The binder covered a largely helical surface of the DUF2007 domain-containing protein from Flavobacteriaceae, where valine, isoleucine, leucine and tyrosine side chains formed a hydrophobic patch with glutamates nearby. It was a nanobody (VHH), and it met this surface with both its framework and its CDR loops.

Target sequence: MIDSEKYTKIYSGTQVTVILLKGLLEEAYIPYIEKNEQNSGVIAGFVGGTESTIALSVLGRDLDKAKGIVAEYENGIAKN

Starting nanobody: QVQLVESGGGLVQPGGSLRLSCAASGSISSNFLVGWYRQAPGEQRESVASMTRRGYIAYADSVKGRFTISRDNAKNTVALQMNSLKPEDTAVYYCHALPYSNGRLEHYWGQGTQVTVSS

The predicted pose of the binder on its target:
Amino acid sequence: MIDSEKYTKIYSGTQVTVILLKGLLEEAYIPYIEKNEQNSGVIAGFVGGTESTIALSVLGRDLDKAKGIVAEYENGIAKN
Amino acid sequence: QVQLVESGGGLVQPGGSLRLSCAASGSISSNFLVGWYRQAPGEQRESVASMTRRGYIAYADSVKGRFTISRDNAKNTVALQMNSLKPEDTAVYYCHALPYSNGRLEHYWGQGTQVTVSS
């Protein structure tokens, strides 16, 4: 069961995409948080040599709508 | 309906500059989300630069410091200034708009403009 009051990750990727998704969530009045996963994911034994990865999360009550927005974004990119 | 038209592509020597322009027409606010993408032969389309309605900007690491996205709301245009061009910047460049209206996300793409960086 999805806890409506708990933040759940809906997307992880580069800043170029993340800022667009943040803008779309804002237009839909969906609160979100972002977290730089490179800082959080660099834990003992793991080393990444890539660009920063940023995670976006939304509350469980917004999960279906937010995932729909991400899916619509990705589908439009893939088709062209 | 929104139509996007890119211009400003061409052939340029390494180290040169080009300014791409994207003109939007139709019944859409000039203050919509915008992205520039590029696609080289045999490659997947990649995001190069993005700008949000509020004016936040991000660039791909490969172009940061060399490319600048800007918007002219009065002319309903978005530009990509490309400086210090390298052969690896050779691609078709696409303007991409993402208006969000009535709970719907709409994707608009231009036809693309060729940029070739070669000596």
């Amino acid at each position: 069961m999805i806890d409506s009051e708990k933040y759940t990750k809906i997307y992880s990727g580069t800043q170029v995409t993340v800022i667009l998704l943040k803008g779309l969530l804002e237009e839909a009045y969906i609160p979100y948080i972002e977290k730089n996963e490179q800082n959080s994911g660099v834990i003992a034994g793991f080393v990444g040599g890539t660009e920063s990865t940023i995670a976006l999360s939304v509350l469980g009550r917004d999960l279906d709508k937010a995932k729909g927005i991400v899916a619509e974004y990705e589908n439009g990119i893939a088709k062209n | 309906q929104v139509q996007l038209v890119e211009s400003g592509g061409g052939l340029v020597q390494p180290g040169g500059s080009l300014r791409l322009s994207c003109a939007a027409s139709g019944s859409i606010s000039s203050n919509f989300l915008v992205g520039w993408y590029r696609q080289a032969p045999g490659e997947q389309r990649e995001s190069v630069a993005s700008m949000t309605r509020r004016g936040y900007i991000a660039y791909a690491d490969s172009v940061k410091g060399r490319f600048t996205i800007s918007r002219d709301n009065a002319k309903n245009t978005v530009a990509l200034q490309m400086n210090s061009l390298k052969p690896e910047d050779t691609a078709v460049y696409y303007c991409h708009a993402l208006p969000y209206s009535n709970g719907r996300l709409e994707h608009y793409w231009g036809q693309g403009t060729q940029v070739t960086v070669s000596s």

All structures and binding outcomes here were predicted by computer, and none was measured. Numbering runs sequentially along each chain and follows no antibody scheme. Each step made substitutions in the template, the best nanobody design up to that point.

## Step 1: Positions 57, 98 and 105

Relative to the template, Ile57Val, Leu98Tyr and Leu105Ile together seemed to leave predicted complex formation unaffected. In CDR3, Tyr98 kept the contact with target Tyr73 and added Leu20, while Ile105 added target Ile69 and a backbone hydrogen bond to Glu72. Val57, like the isoleucine, only grazed target Ile19. The extra contacts brought no evident benefit, and the template stayed.

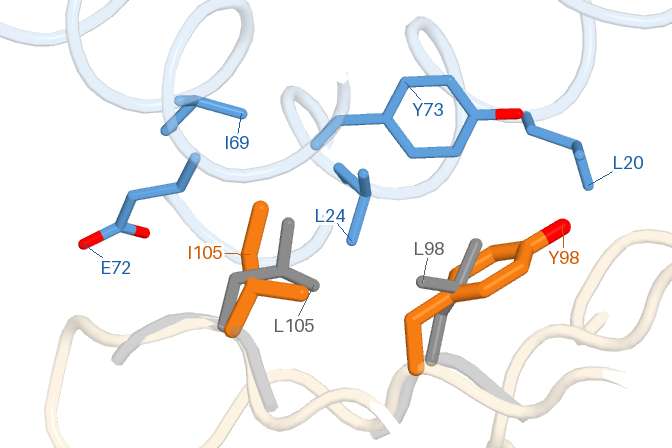
Leu105Ile and Leu98Tyr, with old side chains gray, new ones orange, and target Leu20, Leu24, Ile69, Glu72 and Tyr73 blue. In every panel, a dashed line is a polar contact in that particular model; the discussion ignores those that don't recur across predictions.

## Step 2: Positions 50, 105 and 107

Ser50Leu, Leu105Ile and His107Tyr, placed in the template, appeared highly unfavorable to predicted binding and were dropped. Binder Ser50 and His107 had hydrogen-bonded to the target backbone at Val16 and Glu72, respectively. The variant could not be placed reliably. Leucine lacks serine's hydroxyl and needs more room, which made it a suspect, though its effect was not isolated.

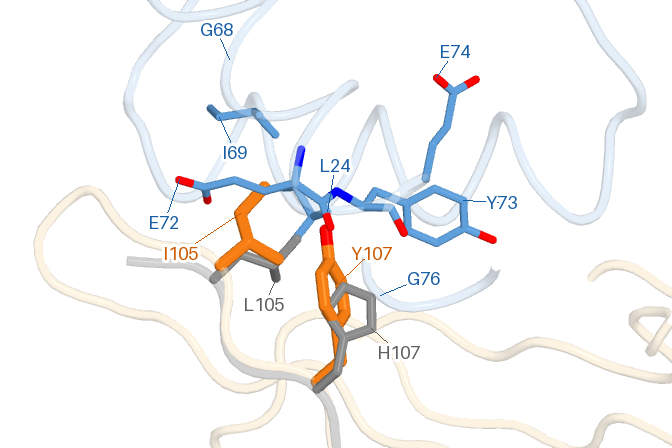
His107Tyr and Leu105Ile, laid onto the template's pose near target Leu24, Glu72, Tyr73 and Gly76.

## Step 3: Position 50

With Ser50Asp, predicted binding weakened. Besides its hydrogen bond, the CDR2 serine had nestled against target Val16, Ile19 and Leu20. No dependable arrangement emerged for the aspartate variant, plausibly because burying a charge among hydrophobic side chains is costly. Serine was retained.

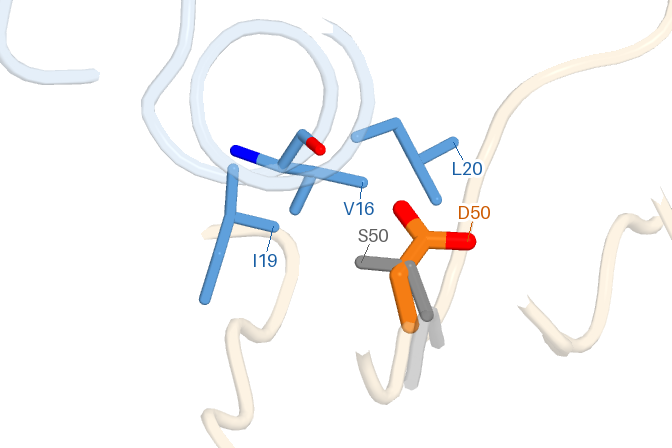
Ser50Asp beside target Val16, Ile19 and Leu20.

## Step 4: Position 98

Computationally, the binder carrying Leu98Asn bound less favorably than the template and was set aside. The CDR3 leucine had rested against target Tyr73, whereas the variant's placement was uncertain. A polar amide was probably a poor replacement for a hydrocarbon beside that ring.

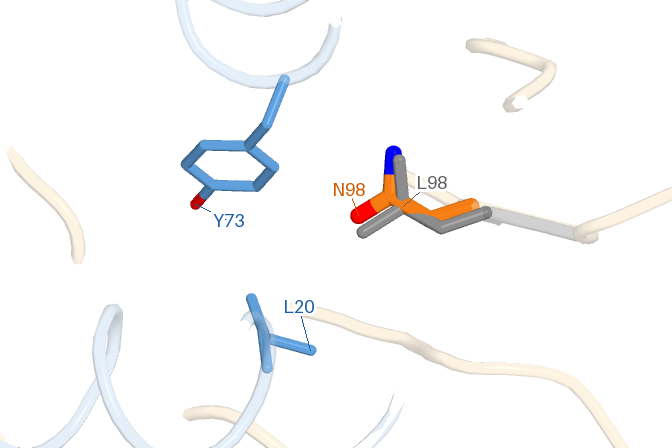
Leu98Asn near target Leu20 and Tyr73.

## Step 5: Positions 56 and 98

Tyr56Arg and Leu98Phe were evaluated together for their effect on binding, and the prediction was favorable. In CDR2, Tyr56 had only brushed target Ile19, while Arg56 formed a salt bridge with target Glu26, despite the nearby positive charge of Lys22. Phe98 reached beyond target Tyr73 to Leu20 and Leu24, spreading a ring over the hydrophobic patch. Binder Tyr100 lost its packing against target Glu27. Either substitution could have contributed, and both entered the template.

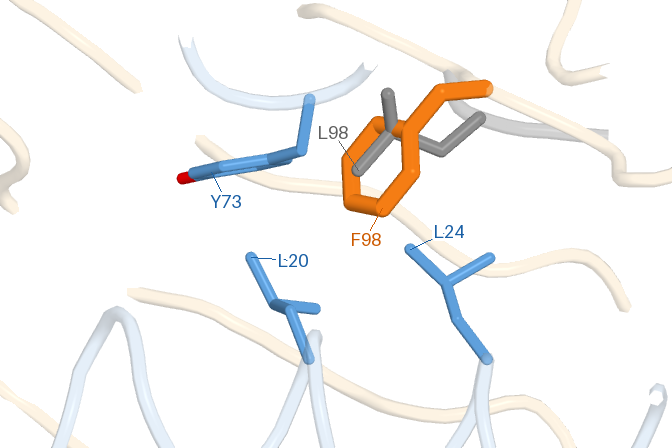
Leu98Phe among target Leu20, Leu24 and Tyr73.

## Step 6: Position 58

With Ala58Leu, affinity was expected to fall sharply. The CDR2 alanine had fitted its methyl group against target Gln15, Val16 and Ile19. The variant found no convincing position, which suggested too little room for leucine against this helix. Alanine stayed.

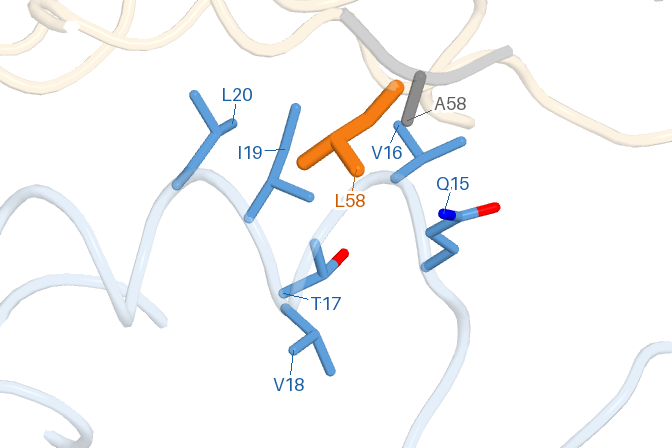
Ala58Leu, laid onto the template's pose near target Gln15, Val16 and Ile19.

## Step 7: Positions 56 and 58

Relative to the template, Arg56Tyr with Ala58Phe was predicted to strongly disfavor complex formation, and the pair was discarded. It removed the arginine that paired with target Glu26 and put a large ring where alanine had met target Gln15, Val16 and Ile19. Crowding would fit step 6, but there was no trustworthy structure to confirm it.

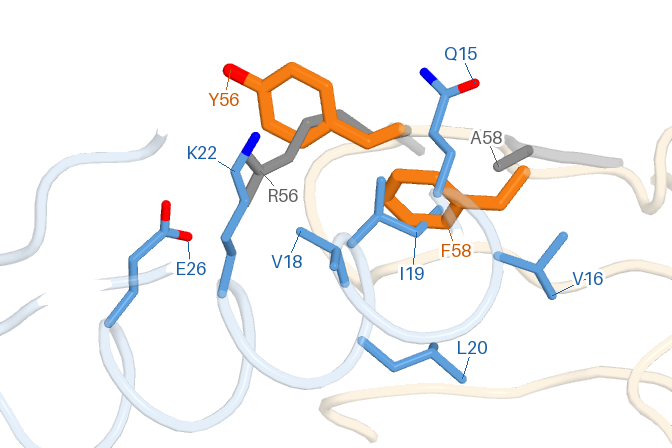
Ala58Phe and Arg56Tyr, laid onto the template's pose near target Gln15, Val16, Ile19, Lys22 and Glu26.

## Step 8: Position 33

Leu33Trp, placed in the template, seemed inconsequential for predicted binding. The CDR1 leucine had contacted target Leu24, and tryptophan also covered Leu20, Gly23 and Glu27. Binder Arg56 picked up target Ile19 as well. The contacts did not explain why wider coverage gained nothing, and leucine remained.

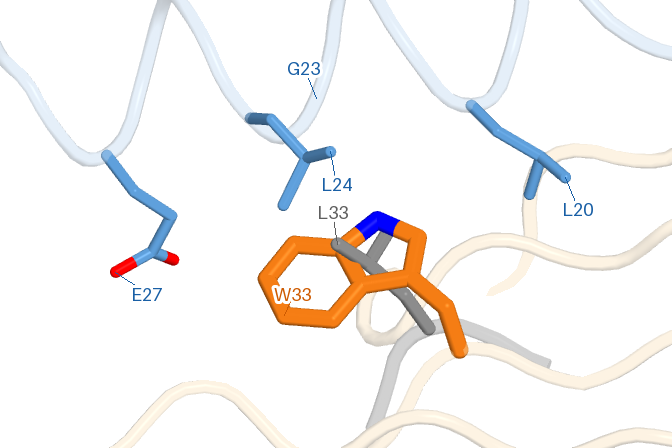
Leu33Trp beside target Leu20, Gly23, Leu24 and Glu27.

## Step 9: Position 105

With Leu105Asn, modelled binding held steady. The CDR3 leucine had lain against target Leu24, Glu72 and Tyr73, while asparagine only skimmed Leu24 and Glu72. Binder His107 also lost its hydrogen bond to the target backbone. These interactions apparently contributed little, and the template was unchanged.

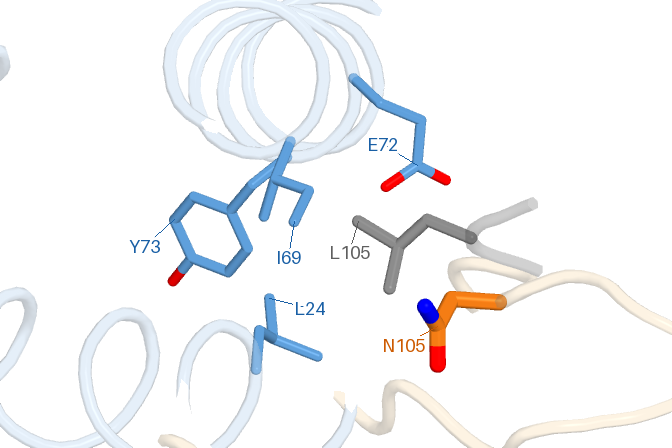
Leu105Asn near target Leu24, Ile69, Glu72 and Tyr73.

## Step 10: Position 54

Computationally, the binder carrying Arg54Lys bound comparably to the template. This CDR2 arginine had formed a salt bridge with target Glu26 in the starting design but hardly reached it in the template. Lysine preserved both the charge and the marginal contact, so little seemed at stake. Arginine was kept.

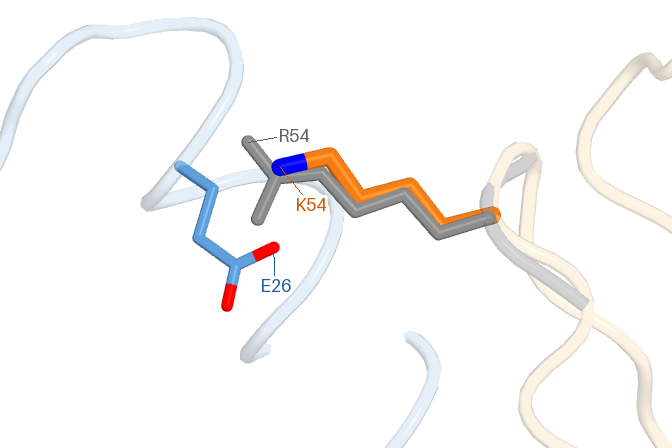
Arg54Lys near target Glu26.

## Step 11: Position 107

His107Thr was assessed for its effect on binding, and the prediction was unfavorable. Threonine kept this CDR3 position's contact with target Gly76 but lost Tyr73 and the hydrogen bond to the Glu72 backbone. Binder Phe98 also lost target Leu24, though Arg53 and Arg56 in CDR2 gained contacts. Because that hydrogen bond had been dispensable in step 9, lost packing was the likelier cause. Histidine stayed.

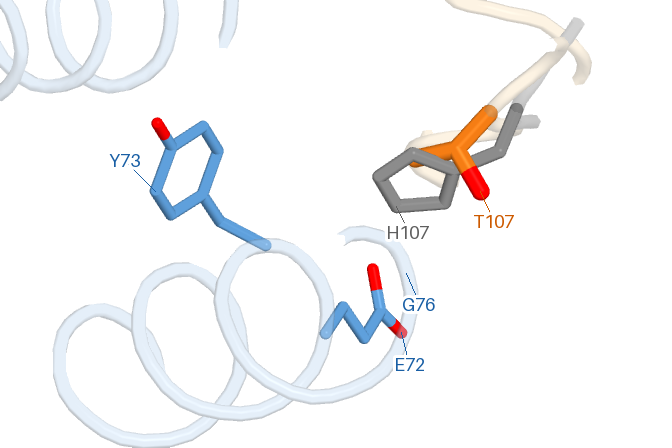
His107Thr beside target Glu72, Tyr73 and Gly76.

## Step 12: Position 56

With Arg56Tyr alone, affinity was expected to decrease. The reversion traded the salt bridge to target Glu26 for a glancing contact with Ile19, and binder Tyr100 regaining target Glu27 did not compensate. This isolated a contribution from Arg56, whose attraction to the glutamate presumably outweighed repulsion from target Lys22. Arginine remained.

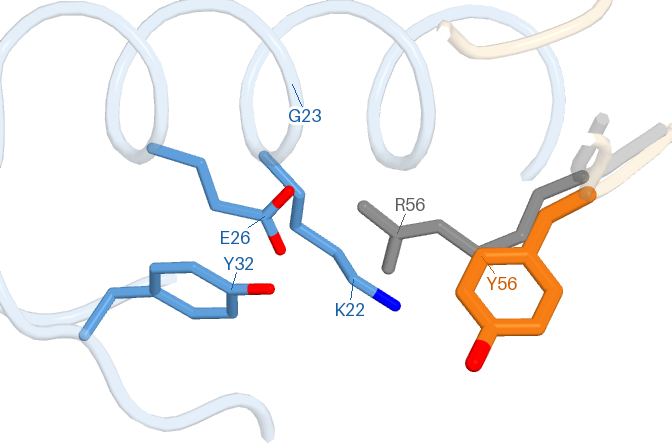
Arg56Tyr near target Lys22, Gly23, Glu26 and Tyr32.

## Step 13: Positions 33, 52 and 100

Relative to the template, Leu33Ala, Thr52Ile and Tyr100Ile together were predicted to favor complex formation, and all were carried forward. In CDR1, Ala33 gave up target Leu24 and only grazed Leu20. In CDR2, Ile52 added target Leu20 to the threonine's Ile19 contact. In CDR3, Ile100 settled against target Leu24 and Glu27, which tyrosine had merely brushed. Binder His107 gained target Ile77 and lost its hydrogen bond. The loops may have fitted the helix better as a group, but no single substitution could be credited.

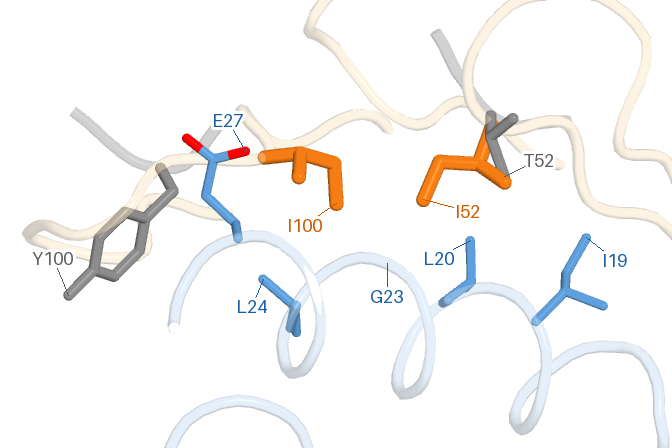
Tyr100Ile and Thr52Ile near target Ile19, Leu20, Leu24 and Glu27, with the old binder laid onto the new pose.

## Step 14: Positions 56, 58 and 102

Arg56Tyr, Ala58Phe and Asn102Asp, placed in the template, seemed very unfavorable to predicted binding and were rejected. The complex could not be modelled with confidence. As in step 7, the variant removed the partner of target Glu26 and probably crowded the helix around Val16. In CDR3, Asn102 had lightly touched target Glu27, so aspartate might have added repulsion.

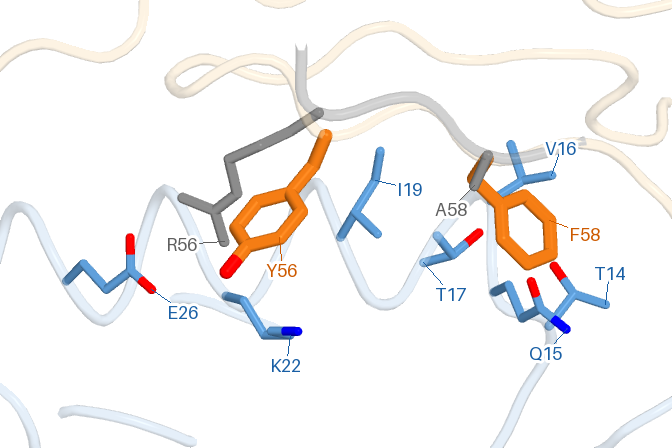
Ala58Phe and Arg56Tyr, laid onto the template's pose beside target Gln15, Val16, Ile19 and Glu26.

## Step 15: Position 33

With Ala33Leu, predicted binding weakened greatly. Alanine had scarcely met target Leu20, yet restoring leucine left no reliable binding arrangement. Leucine and even tryptophan had been tolerated here earlier, so the need for a small residue probably arose from the fit with binder Ile52 and Ile100. Alanine was kept.

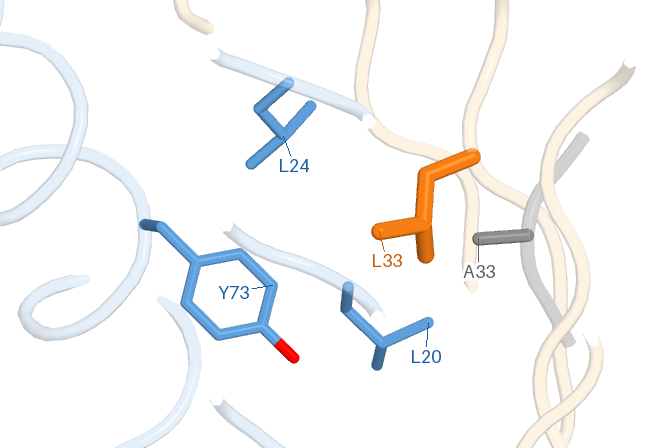
Ala33Leu near target Leu20, Leu24 and Tyr73.

## Step 16: Position 57

Computationally, the binder carrying Ile57Tyr bound more favorably than the template and replaced it. Both side chains at this CDR2 position only skimmed target Ile19. Elsewhere, binder Ile100 gained target Gly23, and binder Ile52 lost target Leu20. These small shifts did not explain the improvement.

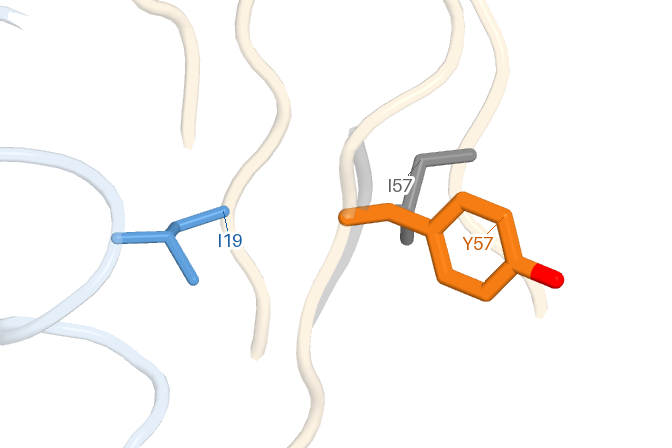
Ile57Tyr near target Ile19.

## Step 17: Position 107

His107Phe was evaluated for its effect on binding, and the prediction was neutral. Phenylalanine lay against target Tyr73, Gly76 and Ile77 just as histidine had, suggesting that either ring could provide packing that threonine could not. In CDR2, Ser50 and Ala58 lost some contact while Ile52 gained target Ile19. The template kept histidine.

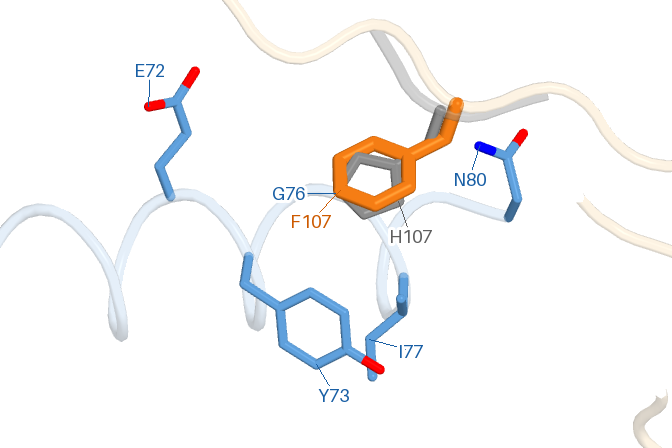
His107Phe beside target Tyr73, Gly76 and Ile77.

## Step 18: Positions 57, 101 and 107

With Tyr57Ile, Ser101Ile and His107Phe, affinity was expected to drop steeply, and none was adopted. Positions 57 and 107 kept their contacts, while Ile101 in CDR3 lost the serine's light touch on target Leu24 and Glu27. Binder Ser50 lost its hydrogen bond and packing with target Val16, and binder Arg45 lost target Asn80, although binder Phe32 gained target Gly23 and Leu24. Undoing step 16 and a shift in the interface may both have contributed.

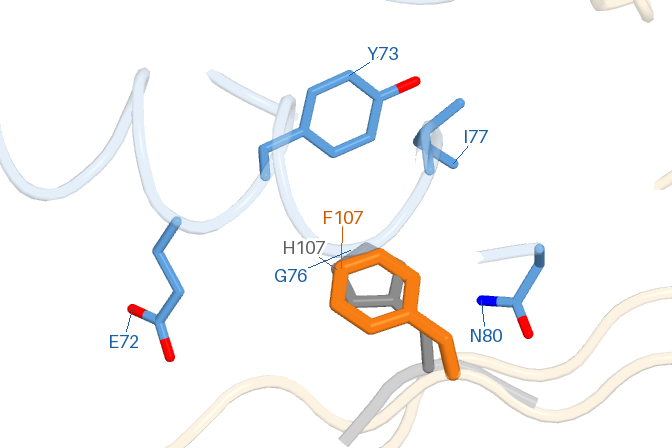
His107Phe near target Glu72, Tyr73, Gly76, Ile77 and Asn80.

## The final design

The best design came from step 16 and carried Leu33Ala, Thr52Ile, Tyr56Arg, Ile57Tyr, Leu98Phe and Tyr100Ile. Its predicted binding was far better than that of the starting nanobody, and its interface was modelled with moderate confidence.

Final nanobody: QVQLVESGGGLVQPGGSLRLSCAASGSISSNFAVGWYRQAPGEQRESVASMIRRGRYAYADSVKGRFTISRDNAKNTVALQMNSLKPEDTAVYYCHAFPISNGRLEHYWGQGTQVTVSS

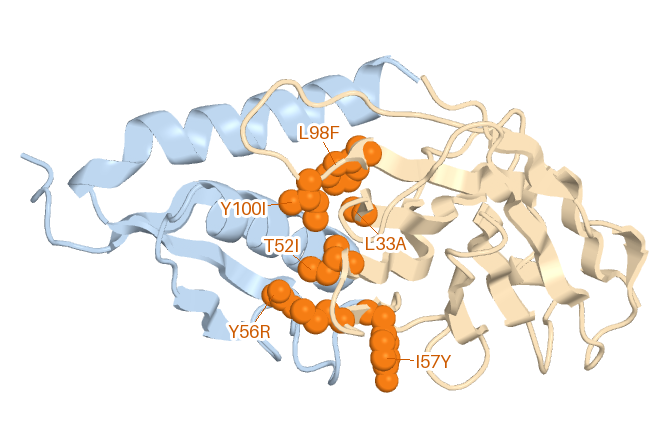
The final complex, with the target pale blue, the binder pale orange and side chains that differ from the start as orange spheres.

## What the target wanted

The predictions favored hydrophobic and ring-shaped side chains over the target's helices: phenylalanine at binder position 98 against target Leu20, Leu24 and Tyr73, and histidine or phenylalanine at binder position 107 against target Tyr73, Gly76 and Ile77. Near target Val16 and Ile19, they favored the binder's small Ser50 and Ala58, with serine hydrogen-bonding to the target backbone. Arginine at binder position 56 supplied a useful partner for target Glu26. Framework Tyr37, Arg45, Ser47, Asp61 and Trp109, along with His96 in CDR3, also made contact but were never varied.

The binder's Ala33, Ile52 and Ile100 were favored as a set, and Tyr57 was favored for reasons the contacts left unclear. Positions 54 and 105 tolerated lysine and asparagine, respectively. The predictions argued against bulk at 58, aspartate at 50, asparagine at 98, threonine at 107, tyrosine at 56, and leucine at 33 once both isoleucines were present. Added contact alone was a poor guide to better predicted binding.